The nanobody studied here covered a largely helical surface of a bacterial HEPN domain-containing protein, where polar side chains lay among leucines and a proline. Every structure and effect described below was computed by modelling, and none was measured.

Target sequence: MTPGEKQIDVIRFWWSKAQDSLNSAKREFEAGAFSFAINRLYYAVFYGVSAALLERGLVFKKHSGVRATFQREFIKSQLLDVKWGKLYDQLFEDRQEGDYIALIEFEKEYNEKQIQNCNQFLENLLPLIKSLQKEQN

Starting nanobody sequence: EVQLVESGGGLVQAGGSLRLSCAASGSTVSTHTMGWYRQAPGKQRVVVASIYPNGDTFYSNSVKGRFTISRDNAKNTVYLQMNSLKPEDTAVYYCWLTLNGYAVYWGQGTQVTVSS

In silico complex, binder last:
Amino acid sequence: MTPGEKQIDVIRFWWSKAQDSLNSAKREFEAGAFSFAINRLYYAVFYGVSAALLERGLVFKKHSGVRATFQREFIKSQLLDVKWGKLYDQLFEDRQEGDYIALIEFEKEYNEKQIQNCNQFLENLLPLIKSLQKEQN
Amino acid sequence: EVQLVESGGGLVQAGGSLRLSCAASGSTVSTHTMGWYRQAPGKQRVVVASIYPNGDTFYSNSVKGRFTISRDNAKNTVYLQMNSLKPEDTAVYYCWLTLNGYAVYWGQGTQVTVSS
Repeated sequence: MTPGEKQIDVIRFWWSKAQDSLNSAKREFEAGAFSFAINRLYYAVFYGVSAALLERGLVFKKHSGVRATFQREFIKSQLLDVKWGKLYDQLFEDRQEGDYIALIEFEKEYNEKQIQNCNQFLENLLPLIKSLQKEQN
Repeated sequence: EVQLVESGGGLVQAGGSLRLSCAASGSTVSTHTMGWYRQAPGKQRVVVASIYPNGDTFYSNSVKGRFTISRDNAKNTVYLQMNSLKPEDTAVYYCWLTLNGYAVYWGQGTQVTVSS
């Protein structure tokens, strides 16, 4: 399936939300709001993956549908390293309430690592989203 | 404007080696994520390797252990050392660069052909 012009606009919008969410996570981290930062990191990868799936004509109502299809279409297919599937799963679980508020030092070092990982996640996903490629030369 | 120029492709026998170069202009290789994709005939472009500003690298499973990505900041160039080449590595290899995660710039590509 090839994307239409309307689909391309939505793909670009979701990608911009992925980048905005990553930037929000960095700001929340700098402000010491570690639980909010982790929440924003999940949405960064969620929106990024949603853009990549829409490129293939796939749209979902539920976060679990996005997760499952990402694992199948990108990870099990070996288009991306398994480490990125593990990152997505970890952030999916981290967004659940309550598990992380009590561990402040763990959350800070964990946040720093996950911000770096999410930046790299999006960088590796971007080349797989044809509608986001600029014409060269 | 960012421009990427690949070189170093060619014909090589299986088991041989090649070193690809990607010279960048209009941007600094050390401050952006760069990497290599390849496209075999009739297939989509797929990732080969990436190098990040902090020096971390990523390799696809098909090339891990055989290919090495590196950069030379003084020459503003990224390299792909390809060892133990297989016929399956035959493809056009594209250098790419991303600006802050919003855009991907591609080179024109360099042909690598691995004969059995």

Residues are numbered sequentially along each chain, without an antibody numbering scheme. In the starting model, the binder's CDR1 and CDR2 met target Gln120, Glu123 and Asn124, with CDR2 also reaching Asp81. CDR3 stretched from target Trp15 and Gln19 to Lys134, and framework aromatics rested against Pro127 and Leu128. This design was the first running best.

Relative to the running best, Ser50Thr in CDR2 made the nanobody an equivalent predicted binder. Ser50 had formed a hydrogen bond to target Asn124, whereas threonine only grazed that residue. The bond was apparently dispensable, and the change was not kept.

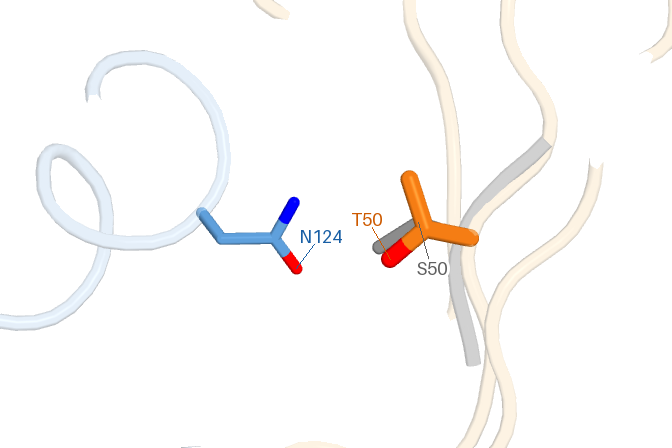
Ser50Thr beside target Asn124, with the old side chain in gray, the new one in orange and the target in blue. Dashes in these pictures mark polar contacts in a single prediction; the text counts only contacts that most of the models share.

The next trial considered Gly101Val in CDR3, which tended to leave modelled binding alone. Valine retained the glycine's backbone hydrogen bonds to target Trp15 and Gln19 and added side-chain contact with Gln19, Leu22 and Leu122. However, the pose shifted, and the binder lost packing against Glu123 and Lys134 as well as the bond from Ser50 to Asn124. Gains and losses may have cancelled, and glycine stayed.

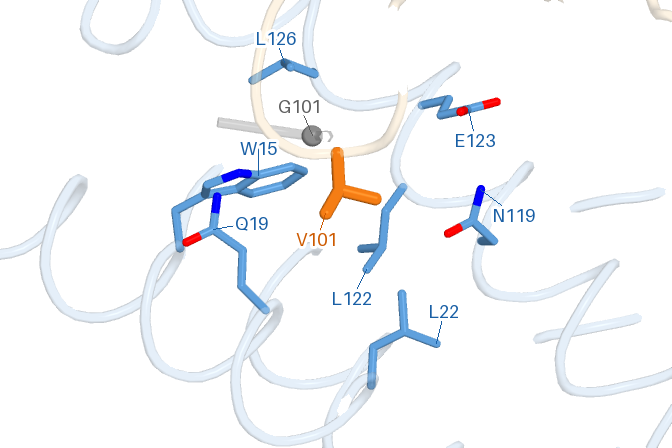
Gly101Val among target Trp15, Gln19, Leu22 and Leu122.

With Thr33Arg in place in CDR1, predicted binding was far weaker than for the running best. Thr33 had lain against target Glu123 and hydrogen-bonded to it, but the variant could not be placed reliably on the target. Although arginine complements glutamate in charge, it was probably too long for a site that a short side chain already reached. The change was discarded.

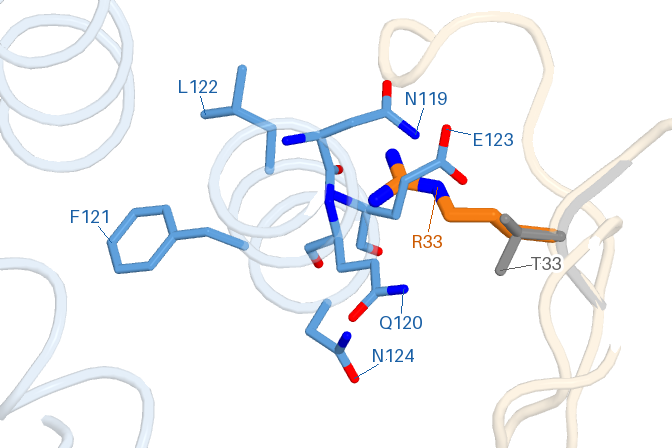
Thr33Arg, laid onto the earlier design's pose, near target Gln120, Glu123 and Asn124.

When the binder took on Val104Asn in CDR3, its expected engagement with the target was severely impaired. Val104 had nestled against target Leu126, Pro127 and Gln133, and with asparagine no dependable pose emerged. The amide may have fitted this partly nonpolar site badly, so valine was retained.

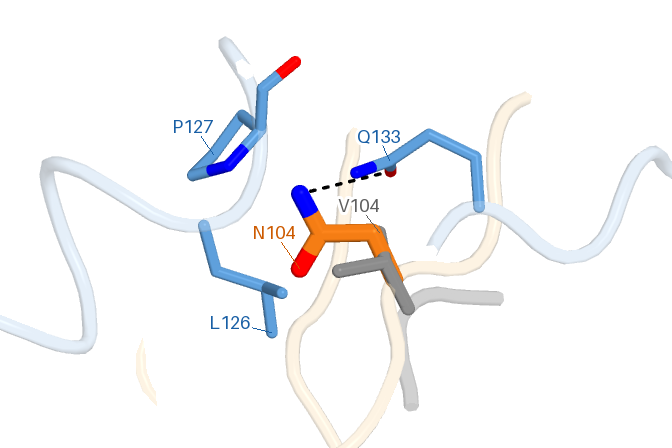
Val104Asn beside target Leu126, Pro127 and Gln133.

Computed binding after Tyr59Trp in CDR2 was much worse than that of the running best. Tyr59 had only brushed target Asp81, yet the variant's placement became uncertain. So slight a contact did not explain the loss, and the change was dropped.

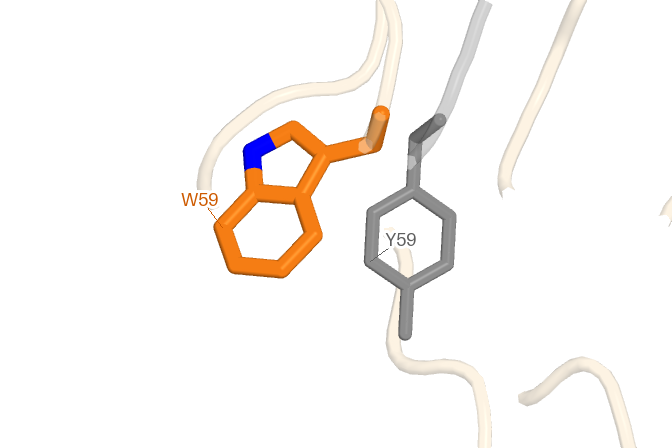
Tyr59Trp, with no target residue close enough to be drawn.

Compared with the running best, Asn54Tyr in CDR2 made the nanobody a far poorer predicted binder. Asn54 had made marginal contact with target Gln120, and the tyrosine variant had no trustworthy pose. The contacts offered little explanation, although replacing an asparagine next to glycine can disturb a tight turn. Asn54 remained.

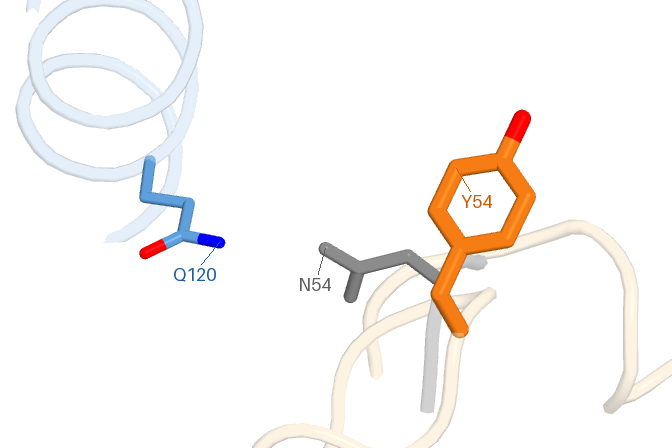
Asn54Tyr near target Gln120.

Next came Thr33Tyr/Asp56Leu, in CDR1 and CDR2, which tended to worsen modelled binding greatly. Thr33 and Asp56 had hydrogen-bonded to target Glu123 and Gln120, respectively, and the variant found no convincing position on the target. Crowding at position 33 would fit the arginine result, but the two changes could not be judged separately. Neither was kept.

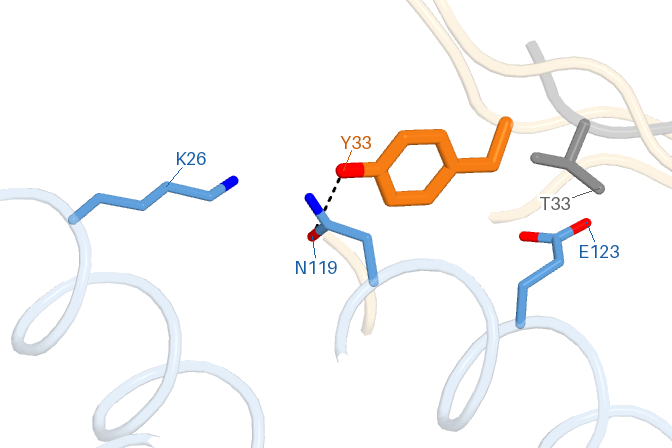
Thr33Tyr near target Lys26, Asn119 and Glu123.

With Phe58Asn in place in CDR2, predicted binding was far stronger than for the running best. Phe58 had pressed against target Asp81, whereas asparagine lay against Trp84. In the binder's framework, Gln44 gained a hydrogen bond to target Arg56, and Arg45 gained one to the backbone of Pro127, though it also approached the like charge of Lys130. Binder Tyr37 lost its packing with Pro127 and Leu128. A small polar amide plausibly suited the neighborhood of a carboxylate better than a hydrophobic ring did. This design became the running best.

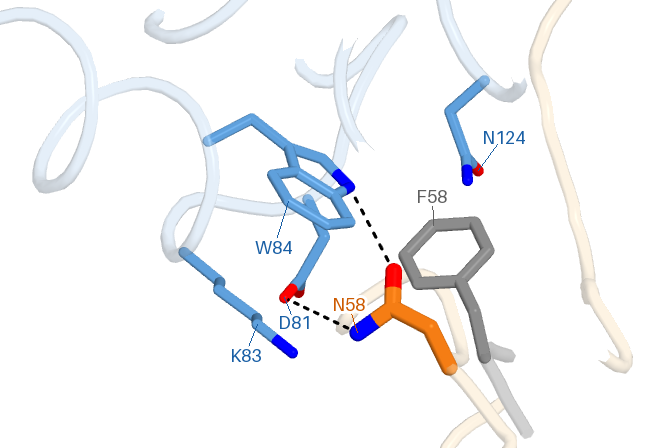
Phe58Asn among target Asp81, Lys83, Trp84 and Asn124.

When the binder took on Ser50Arg/Ala103Pro, in CDR2 and CDR3, its expected engagement was badly impaired. Ser50 had bonded to target Asn124 and Ala103 had touched Lys134, but the variant could not be positioned with any certainty. Arginine might have crowded the interface, or proline might have distorted CDR3. Both were set aside.

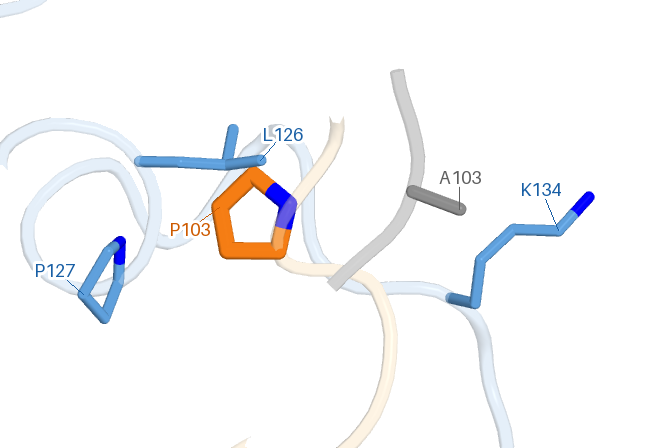
Ala103Pro, laid onto the earlier design's pose, near target Leu126, Pro127 and Lys134.

Computed binding after Asp56Leu/Gly101Leu was much worse than that of the running best. Asp56 had by then been hydrogen-bonded to target Gln116, while Leu56 merely skimmed Gln116 and Gln120. Leu101 preserved the backbone bonds to Trp15 and Gln19 and added packing with Gln19, Leu122 and Glu123. Elsewhere, binder Thr33 and Trp106 gained hydrogen bonds, but Thr98 lost its hold on target Glu123 and Leu126. A leucine beside polar glutamines was a plausible liability, though this trial did not isolate it. The pair was not adopted.

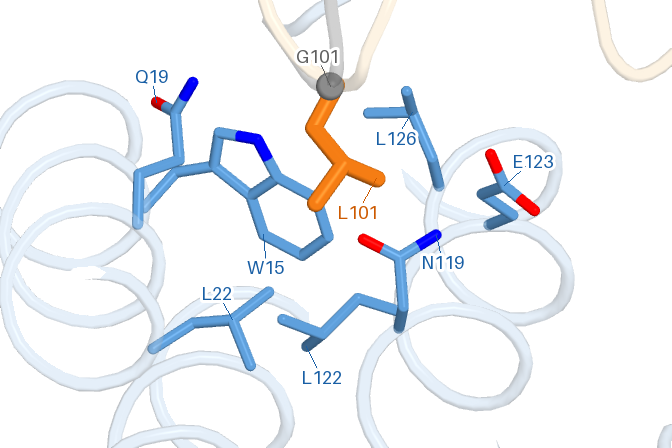
Gly101Leu among target Trp15, Gln19, Leu122 and Glu123.

Relative to the running best, Ala103Asp in CDR3 made the nanobody a better predicted binder. Alanine had simply touched target Lys134, whereas aspartate formed a salt bridge with it. Binder Tyr37 regained contact with target Leu128, Val47 met Leu79, and Thr33 bonded to Glu123. Binder Arg45 gave up its bond to Pro127 but also left the vicinity of Lys130. The new charge pair was the likeliest source of the gain, perhaps helped by relief of that repulsion. Asp103 joined Asn58 in the running best.

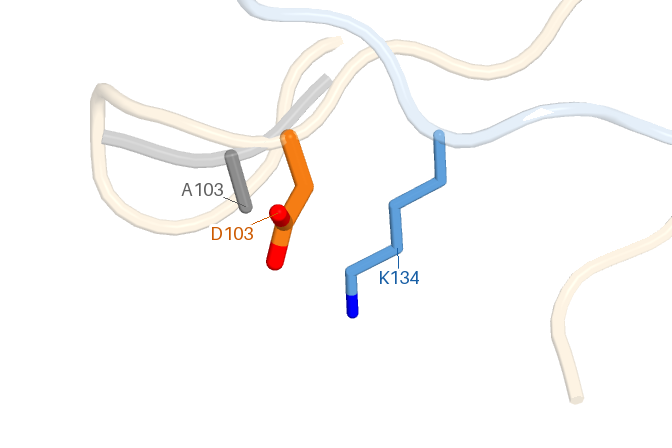
Ala103Asp beside target Lys134.

The following trial considered Gly101Leu/Val104Ser, both in CDR3, which tended to improve modelled binding. Leu101 again kept the backbone bonds to target Trp15 and Gln19 while covering Gln19, Leu122 and Glu123. Ser104 maintained the valine's contact with Leu126 and Pro127, lacked its backbone bond to Gln136, and hydrogen-bonded to Gln133. Binder Asn58 gained a bond to target Asp81 and Thr98 one to the backbone of Glu123, while Ser50 and Asp56 lost their bonds to Asn124, Gln116 and Gln120.

Neither change could be credited alone, but both were carried into the running best. The result suggested that polarity as such had not been the trouble with Asn104, and that size or shape mattered more. It also cast suspicion on Leu56 in the earlier pairing, though probably not just for its missing hydrogen bond, since Asp56 lost that here too.

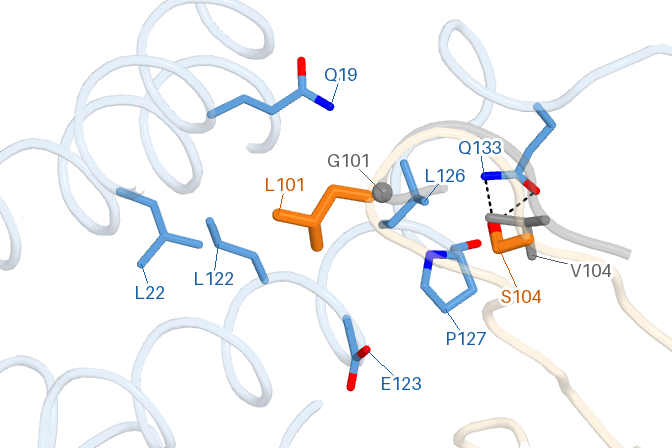
Gly101Leu/Val104Ser against target Gln19, Leu122, Glu123, Leu126, Pro127 and Gln133.

With Trp96Tyr/Tyr102Phe in place in CDR3, predicted binding was far weaker than for the running best. Trp96 had rested against target Asn124 and Pro127; tyrosine still met Pro127 and hydrogen-bonded to Asn124. Phe102 touched Gln19 as tyrosine had, and binder Tyr37 lost contact with target Leu79. These modest differences did not account for so large a drop, although the broad indole or the Tyr102 hydroxyl may have mattered. The original aromatics stayed.

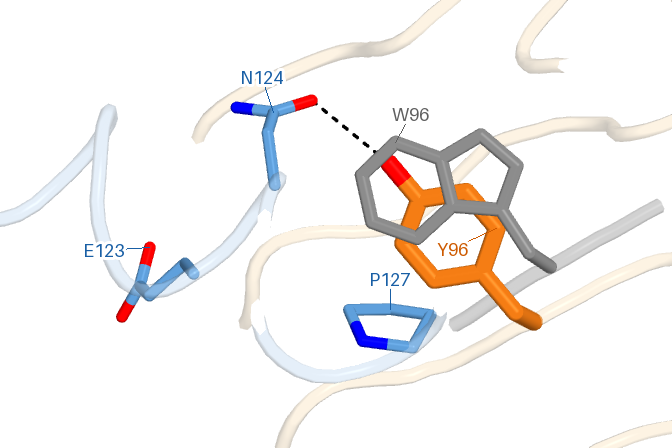
Trp96Tyr near target Glu123, Asn124 and Pro127.

When the binder took on Thr98Val/Tyr102Lys in CDR3, its expected engagement was greatly impaired. Thr98 had lain against target Glu123 and bonded to its backbone, and Tyr102 had covered Gln19. The variant adopted a different pose, in which Val98 met target Arg27 and Lys102 had no lasting partner. Either change might have dislodged the loop, and neither was retained.

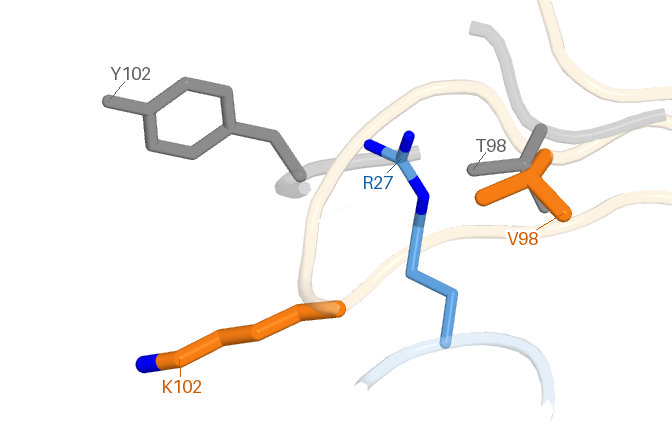
Thr98Val/Tyr102Lys, with the old binder laid onto the new pose and target Arg27 drawn.

Computed binding after Thr98Val/Leu99Arg in CDR3 was on par with that of the running best. Valine, similar to threonine in shape but lacking a hydroxyl, lost the bond to the backbone of target Glu123 while fitting against Glu123 and Pro127. Neither leucine nor arginine at position 99 engaged the target consistently. Val98 thus seemed tolerable, which pointed to Lys102 in the preceding trial. The running best was unchanged.

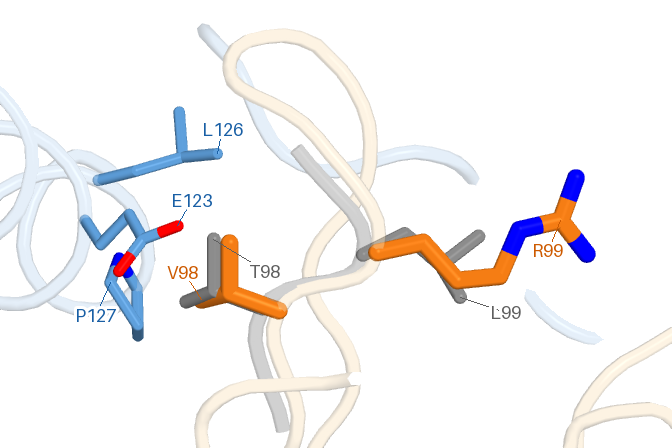
Thr98Val/Leu99Arg near target Glu123, Leu126 and Pro127.

Relative to the running best, Tyr102Lys alone made the nanobody a far poorer predicted binder. The tyrosine's contact with target Gln19 vanished, lysine found no stable replacement, and the pose again changed. This change was therefore sufficient for a large loss without Val98, perhaps because a flexible, charged chain could not offer Gln19 the flat face of a ring. Tyr102 was kept.

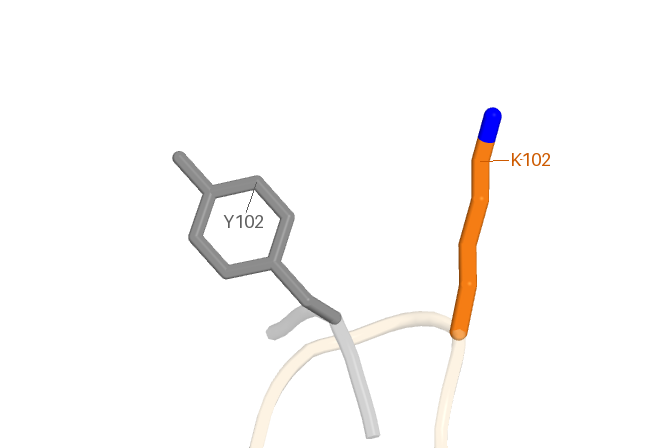
Tyr102Lys, with the old binder laid onto the new pose and no target residue close enough to be drawn.

The best design overall carried Phe58Asn/Gly101Leu/Ala103Asp/Val104Ser. It was predicted to bind far better than the starting nanobody, and its interface was modelled with confidence.

Final nanobody sequence: EVQLVESGGGLVQAGGSLRLSCAASGSTVSTHTMGWYRQAPGKQRVVVASIYPNGDTNYSNSVKGRFTISRDNAKNTVYLQMNSLKPEDTAVYYCWLTLNLYDSYWGQGTQVTVSS

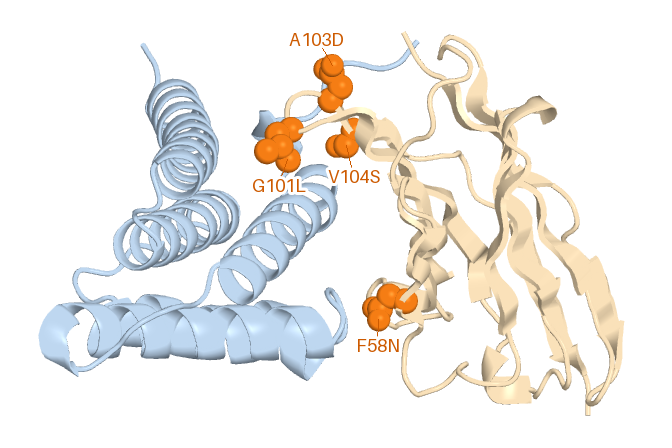
The whole final complex, with the target in pale blue, the binder in pale orange and the side chains that differ from the start as orange spheres.

For this target, the predictions favored short polar binder side chains facing charged residues: Thr33 at Glu123, Asn58 at Asp81 and Asp103 at Lys134. They favored keeping Tyr102 against target Gln19 and Trp96 against Asn124 and Pro127. Leu101 and Ser104 were favored as a pair, the first reaching target Leu122 while its backbone held Trp15 and Gln19, and the second fitting beside Leu126, Pro127 and Gln133. Binder Tyr52 at target Gln120 and Asn124, and framework Tyr37, Val46, Val47 and Trp106 along target Gln78 to Asp81, Pro127 and Leu128, completed the core of the interface, although they were never varied.

The predictions argued against Arg33, Tyr54, Trp59, Lys102 and Asn104 individually in the binder. Tyr33, Arg50, Leu56, Tyr96, Phe102 and Pro103 appeared only in unfavorable pairs and remained suspects. Overall, the models favored matching local charge and polarity with compact side chains, while preserving the aromatic residues of CDR3 and avoiding added bulk in CDR1 and CDR2.